# Designing a nanobody against a RelE/ParE family toxin

The target is a type II toxin-antitoxin system RelE/ParE family toxin from Alphaproteobacteria.

Target sequence: MGYRFSEQALNDADALYQSSLDQFGPRAAERYFAFMLNAAQFAADHPLASPERTGSSIPLRVRYFGAHLLVYQTVEGGIVIQRIFHQNQDWFDLL

Starting nanobody, numbered sequentially: EVQLQASGGGLVQAGGSLRLSCAASGSIIMFLYMAWYRQSPGKERELVAKSFTTGTEYADSVKGRFTISNDAAKNTVDLQMNSLKPEDTAVYYCNAFYLDRRGGRLRQEEVWGQGTQVTVSS

Predicted starting complex, target first:
């Protein structure tokens, strides 16, 4: 099973990568990105392991990694990562 | 931009072995995965093996016979094919899905290498 990033998720990931690079340097940013991709692959391999979140017009699921979370939707053949938020954001209101 | 170069195909007798290699060139932030697919005449291209950051996936027809591996230092993904059968005859394609940064923006891209023919004779 595979995963893709939506265009909004790519923008979120870019902001995360740039922020990590600026604060912690390239080695830490690369490690955190690898950690994110491992979480994405886990979600793609076990798409129903995370609980469905209600309160949006489409069924979305959440997978945490570090201080962040992936919001994703199951699709045929895998998942699409729709957003990436910091856990301290009001991310539910931003959906 | 990333380019993939596949090599290692050829003619081999049933029961034999081949090693395919795929080298990636260009600027890459991170591979999402690297993979090998194959296509026989008149059939759809099918996944053979896929290498992720935390694991591998194999088609049922090749489990136990084929091994995918990568070498991050060389940006290569190899497919070791053992106990080859005539039904493994196909054009083999390497494939990568990766993230790069171009113009200050993160992008996800898919790239395919050229095919390499594997022919397994009885």

Every structure and outcome here is computed from predicted complexes, and none is measured.

## CDR2 and CDR3

Problem: Indicate whether T54K with Q108L raises, lowers or preserves the starting design's predicted binding.

Solution: Lowers it. Binder T54 originally rests against target N38, while binder Q108 touches target F5 and L10 and hydrogen-bonds to the F5 backbone. Leucine's side chain cannot make such a bond, but the candidate cannot be placed reliably, so the cause is uncertain. The starting design remains the current lead.

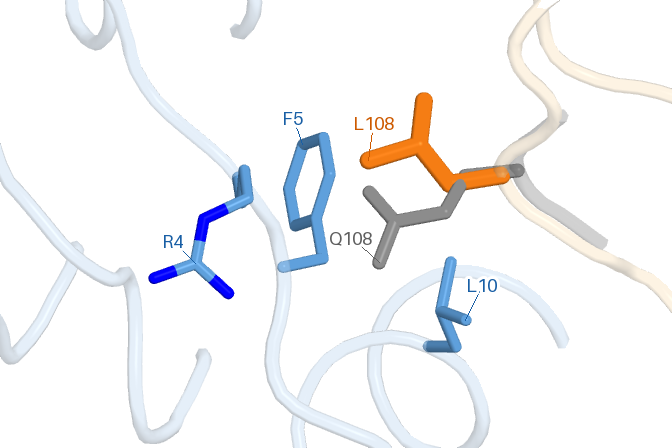
Q108L, overlaid on the earlier pose near target R4, F5 and L10, with the old side chain gray, the new one orange and target residues blue. Each close-up shows one of several predicted models, with close polar atoms joined by dashes; the description keeps to bonds found in a majority of the models.

Problem: Is the predicted interaction likely to be reinforced by F52K?

Solution: Yes, greatly. Like phenylalanine, the binder's lysine lies against target Q41, but it adds a salt bridge to target D45. Pairing these charges probably drives the gain, although other contacts also shift. This candidate becomes the current lead.

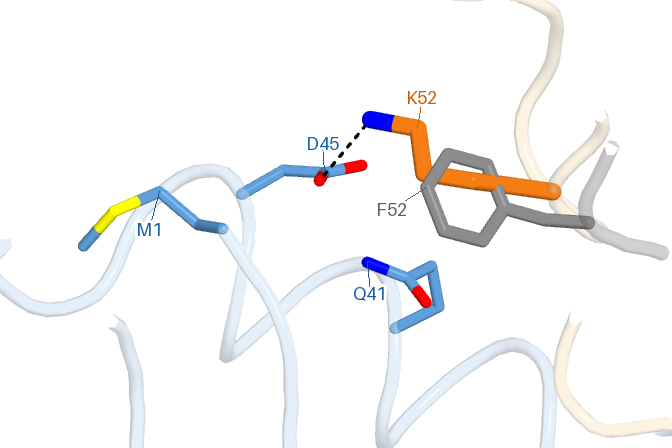
F52K beside target M1, Q41 and D45.

Problem: Does F97L with R101M favour or disfavour binding in the model?

Solution: Strongly disfavours it, so neither edit is kept. Binder position 97 hardly engages the target with either residue. Binder R101, however, trades its salt bridge with target D14 for methionine packing against target Y17, the likelier source of the loss.

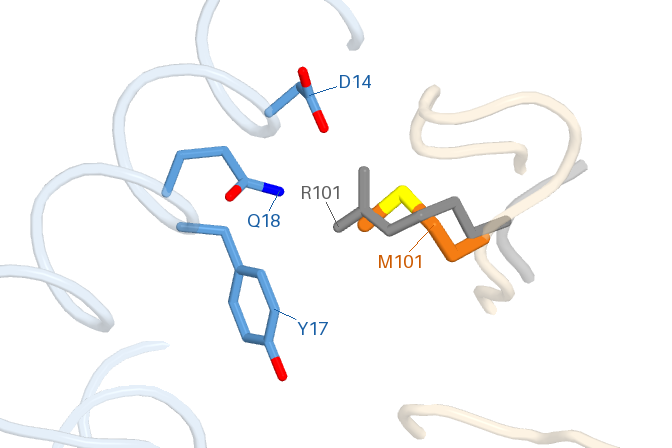
R101M beside target D14, Y17 and Q18.

Problem: What is the expected binding outcome of Y33M with T53Y?

Solution: Probably improved binding. Binder position 33 goes from grazing target Q41 to making no lasting contact. Binder T53 touches and hydrogen-bonds to target N38, whereas Y53 spreads across target A34, L37 and N38, with a backbone hydrogen bond to N38. The ring's broader coverage plausibly helps, though the edits are not separated. Both enter the current lead.

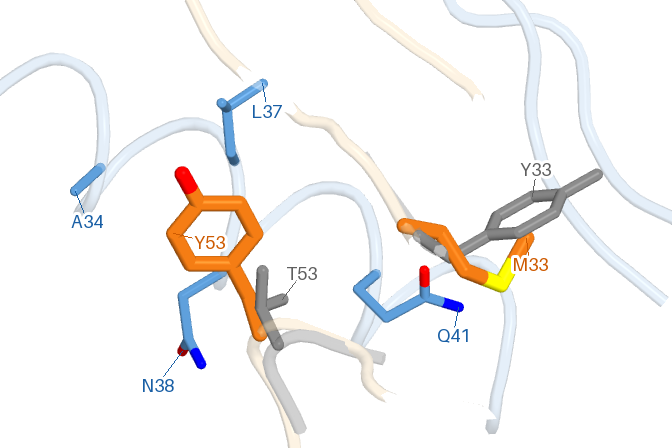
T53Y and Y33M with target A34, L37, N38 and Q41.

## The helical face around target L10 and D14

Problem: Is the target predicted to be bound less tightly after L106I with R107W?

Solution: Yes, less tightly, and the current lead stands. Binder L106 nestles among target L10, A13, D14 and F33. Isoleucine, which branches closer to the backbone, misses L10 and may fit less well. Binder R107 only brushes L10, and tryptophan finds no stable partner.

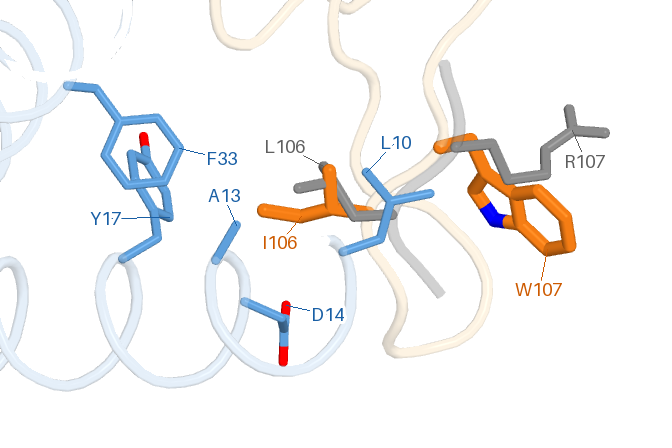
L106I and R107W with target L10, A13, D14, Y17 and F33.

Problem: Assess whether Y53E with L106I damages predicted binding.

Solution: It does, severely, and both are discarded. No dependable pose emerges, so the new contacts are unknown. Glutamate replaces the binder's ring over target A34 and L37 with a charge, a plausible mismatch, while L106I again alters the side chain facing target L10.

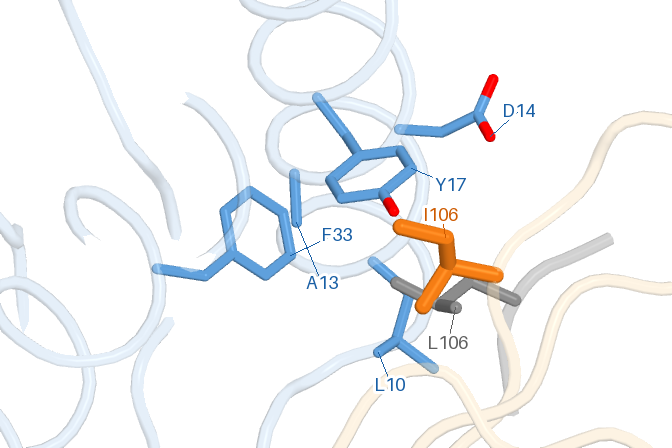
L106I among target L10, A13, D14, Y17 and F33.

## CDR2 and the target helix from A34 to D45

Problem: Indicate whether T54M with R105F raises, lowers or preserves predicted binding.

Solution: Lowers it sharply, so the current lead stays. In that design, binder T54 touches target Q41 and F42 and hydrogen-bonds to D45; methionine meets only target N38. Binder R105 has a salt bridge to target E7, whereas phenylalanine merely skims target N11. Either lost link to an acidic residue could matter.

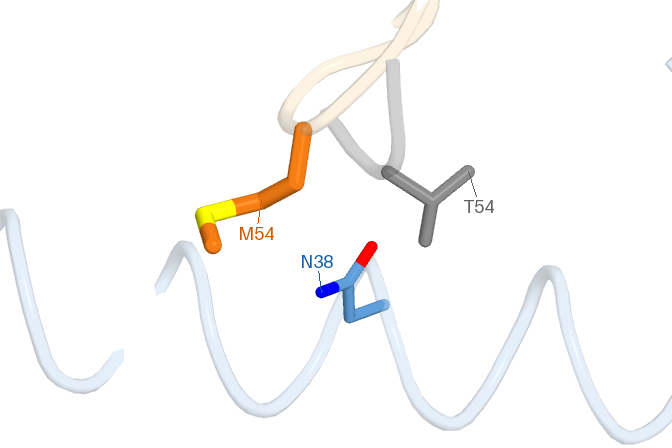
T54M near target N38, with the old binder overlaid on the new pose.

Problem: Is the modelled interaction likely to be reinforced by K52Y with R107Y?

Solution: No, it is likely badly undermined, and the candidate is dropped. Binder Y52 still touches target Q41 but cannot form the salt bridge to D45. Binder position 107 stays marginal beside target L10. The missing charge is the main suspect, though binder M30 also loses target A34 and L37.

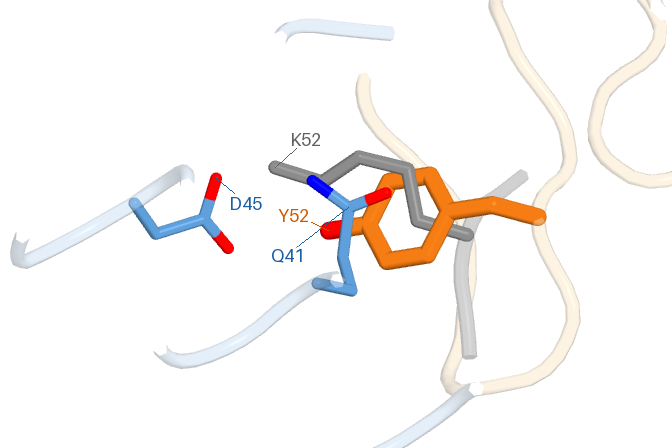
K52Y beside target Q41 and D45.

Problem: Does Y53G favour or disfavour predicted binding?

Solution: Strongly disfavours it, so tyrosine stays. The binder's glycine leaves target A34 and L37 and scarcely reaches N38 and Q41. This single edit shows that the model depends on Y53, probably for its packing, though glycine may also loosen the loop.

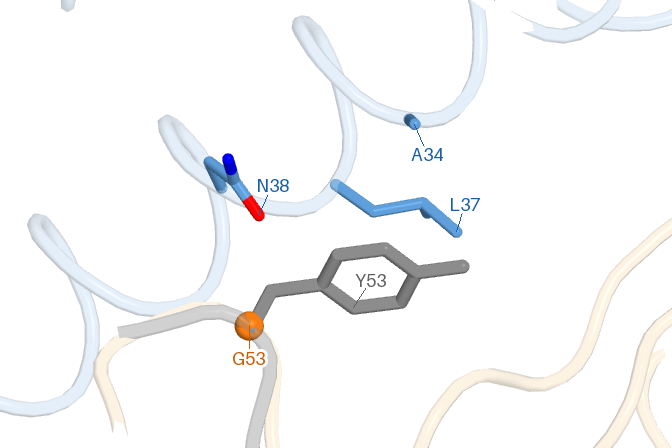
Y53G opposite target A34, L37 and N38.

Problem: What is the expected binding outcome of K52Q with Y53N?

Solution: Probably much diminished binding, leaving the current lead unchanged. Binder Q52 hydrogen-bonds to target Q41, and binder N53 to target N38 and the A34 backbone. These bonds apparently cannot compensate for the lost D45 salt bridge and aromatic packing.

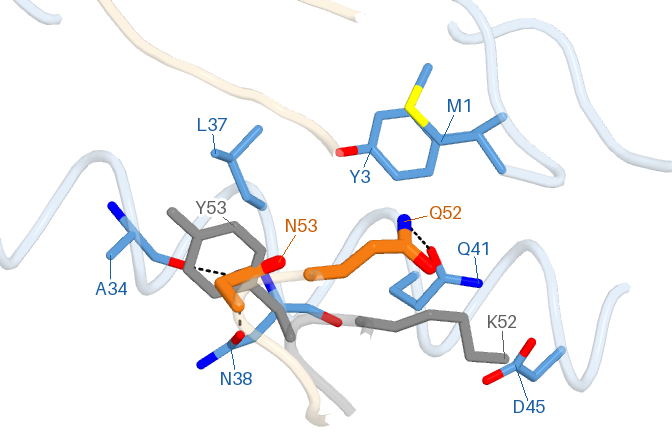
Y53N and K52Q with target M1, Y3, A34, L37, N38, Q41 and D45.

## CDR1 and its neighbouring loops

Problem: Is the target predicted to be bound less tightly after I29L with L32M?

Solution: No, more tightly. Binder I29 has no consistent contact in the current lead, but leucine reaches target Y17 and F33. Binder L32 touches only target L37, while the longer, flexible methionine adds target M1, Y3 and F5. Both extend hydrophobic packing, so either may contribute. This candidate becomes the current lead.

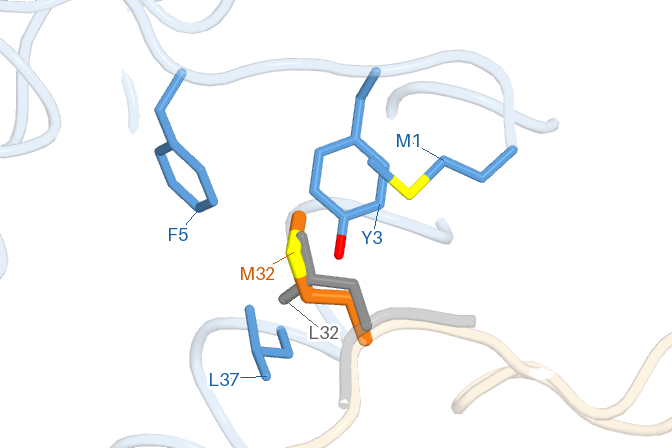
L32M among target M1, Y3, F5 and L37.

Problem: Assess whether K52F damages predicted binding.

Solution: It does; binding suffers, and lysine is retained. Restoring the binder's original phenylalanine keeps contact with target Q41 but removes the salt bridge to D45. This reversal supports the inference that the positive charge matters.

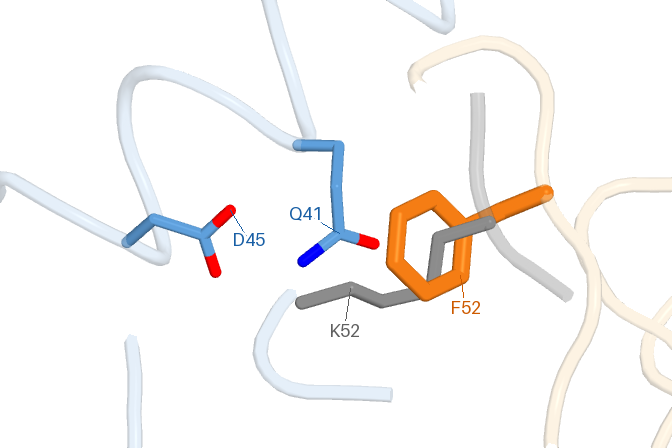
K52F beside target Q41 and D45.

Problem: Indicate whether M30Y with F97D raises, lowers or preserves predicted binding.

Solution: Lowers it greatly, so both are rejected. Binder M30 spans target E30, F33, A34 and L37, but the rigid tyrosine keeps only F33 and L37. Binder F97 now leans on target M1, whereas aspartate just grazes target Y3. Binder L29, R101 and L106 also lose packing, suggesting a wider disturbance.

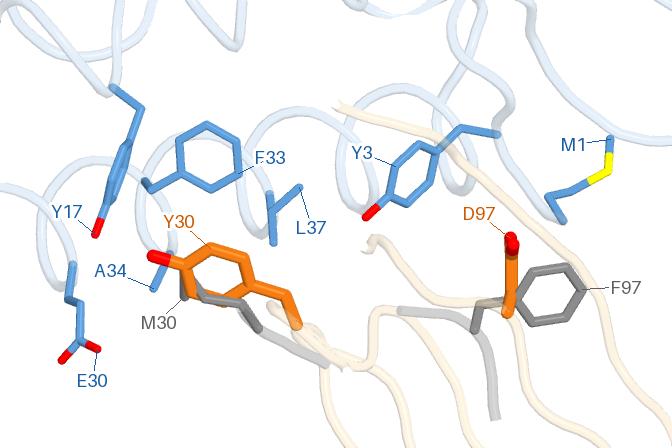
M30Y and F97D with target M1, Y3, Y17, E30, F33, A34 and L37.

Problem: Is the predicted interaction likely to be reinforced by M30L?

Solution: No, it is likely left about as is, and the current lead keeps methionine. The binder's leucine gives up target E30 but holds F33, A34 and L37. Covering that nonpolar patch seems to be enough.

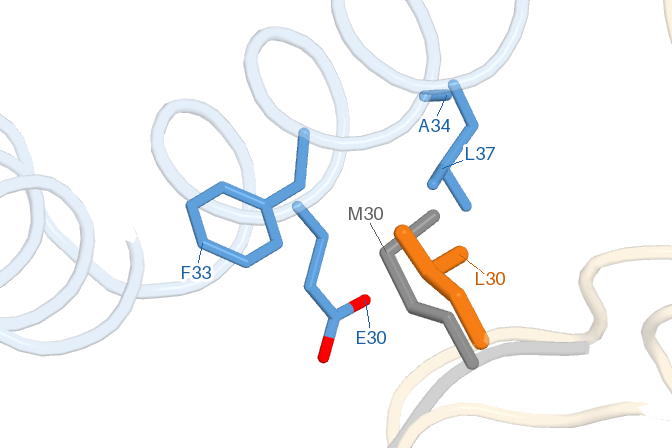
M30L beside target E30, F33, A34 and L37.

Problem: Does L99D favour or disfavour binding in the model?

Solution: Strongly disfavours it, so leucine stays. Binder L99 sits against target F33 and L37, and with aspartate the complex has no reliable arrangement. Burying a charge against these hydrophobic side chains is probably too costly.

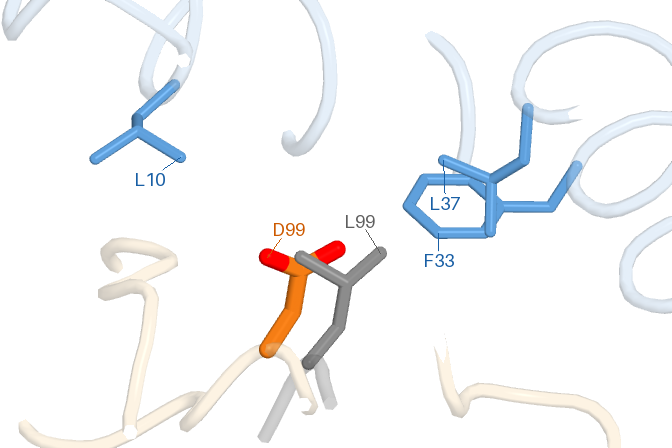
L99D near target L10, F33 and L37.

Problem: What is the expected binding outcome of L29A with L106F?

Solution: Probably diminished binding, and neither edit is adopted. Binder A29 is too short to keep hold of target Y17 and F33. Binder F106 gains Y17 but loses target L10, and binder L99 slips off F33 and L37. Lost packing, ring bulk or both may be responsible.

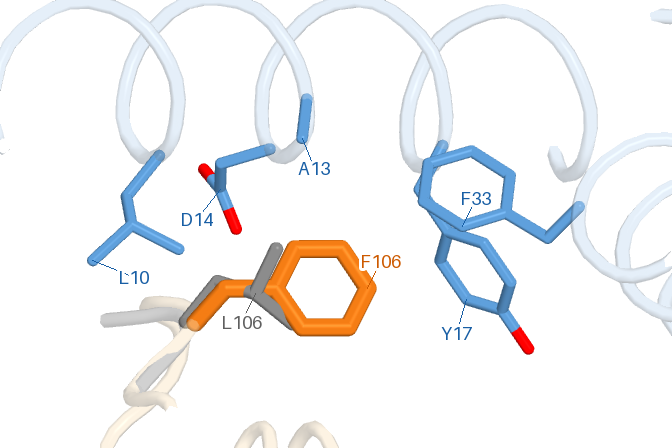
L106F among target L10, A13, D14, Y17 and F33.

## What this target wants from a binder

The best design carries I29L, L32M, Y33M, F52K and T53Y, and is predicted to bind far better than the start, in a confidently modelled pose.

Its sequence: EVQLQASGGGLVQAGGSLRLSCAASGSILMFMMMAWYRQSPGKERELVAKSKYTGTEYADSVKGRFTISNDAAKNTVDLQMNSLKPEDTAVYYCNAFYLDRRGGRLRQEEVWGQGTQVTVSS

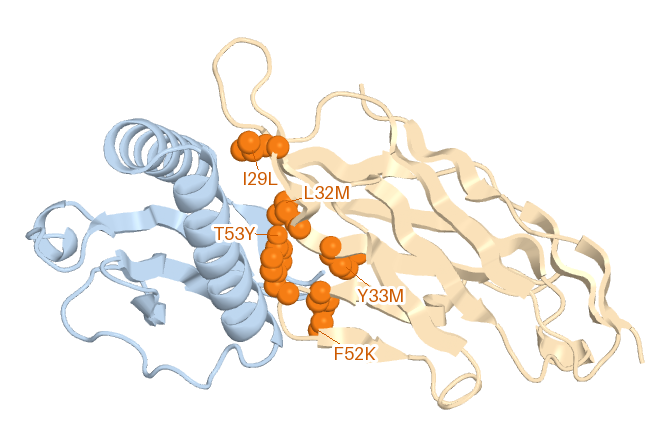
The whole final complex, with the target pale blue, the binder pale orange and side chains that differ from the start as orange spheres.

The predictions favour hydrophobic coverage of target F33, L37 and their neighbours. On the binder, that means leucine at 29, 99 and 106, methionine or leucine at 30, methionine at 32 and tyrosine at 53.

They also favour polar partners for the target's acidic residues. Binder K52 pairs with D45, the best-supported charge preference. With evidence only from paired edits, binder T54 appears to suit D45, R101 to suit D14, and Q108 to suit the F5 backbone.

The predictions argue against removing the positive charge at binder 52, shrinking Y53, or placing an acid against the hydrophobic patch, most clearly at binder 99. More tentatively, they discourage aromatic rings at binder 30 and 106, isoleucine at 106, and swapping established packing or salt bridges for hydrogen bonds alone.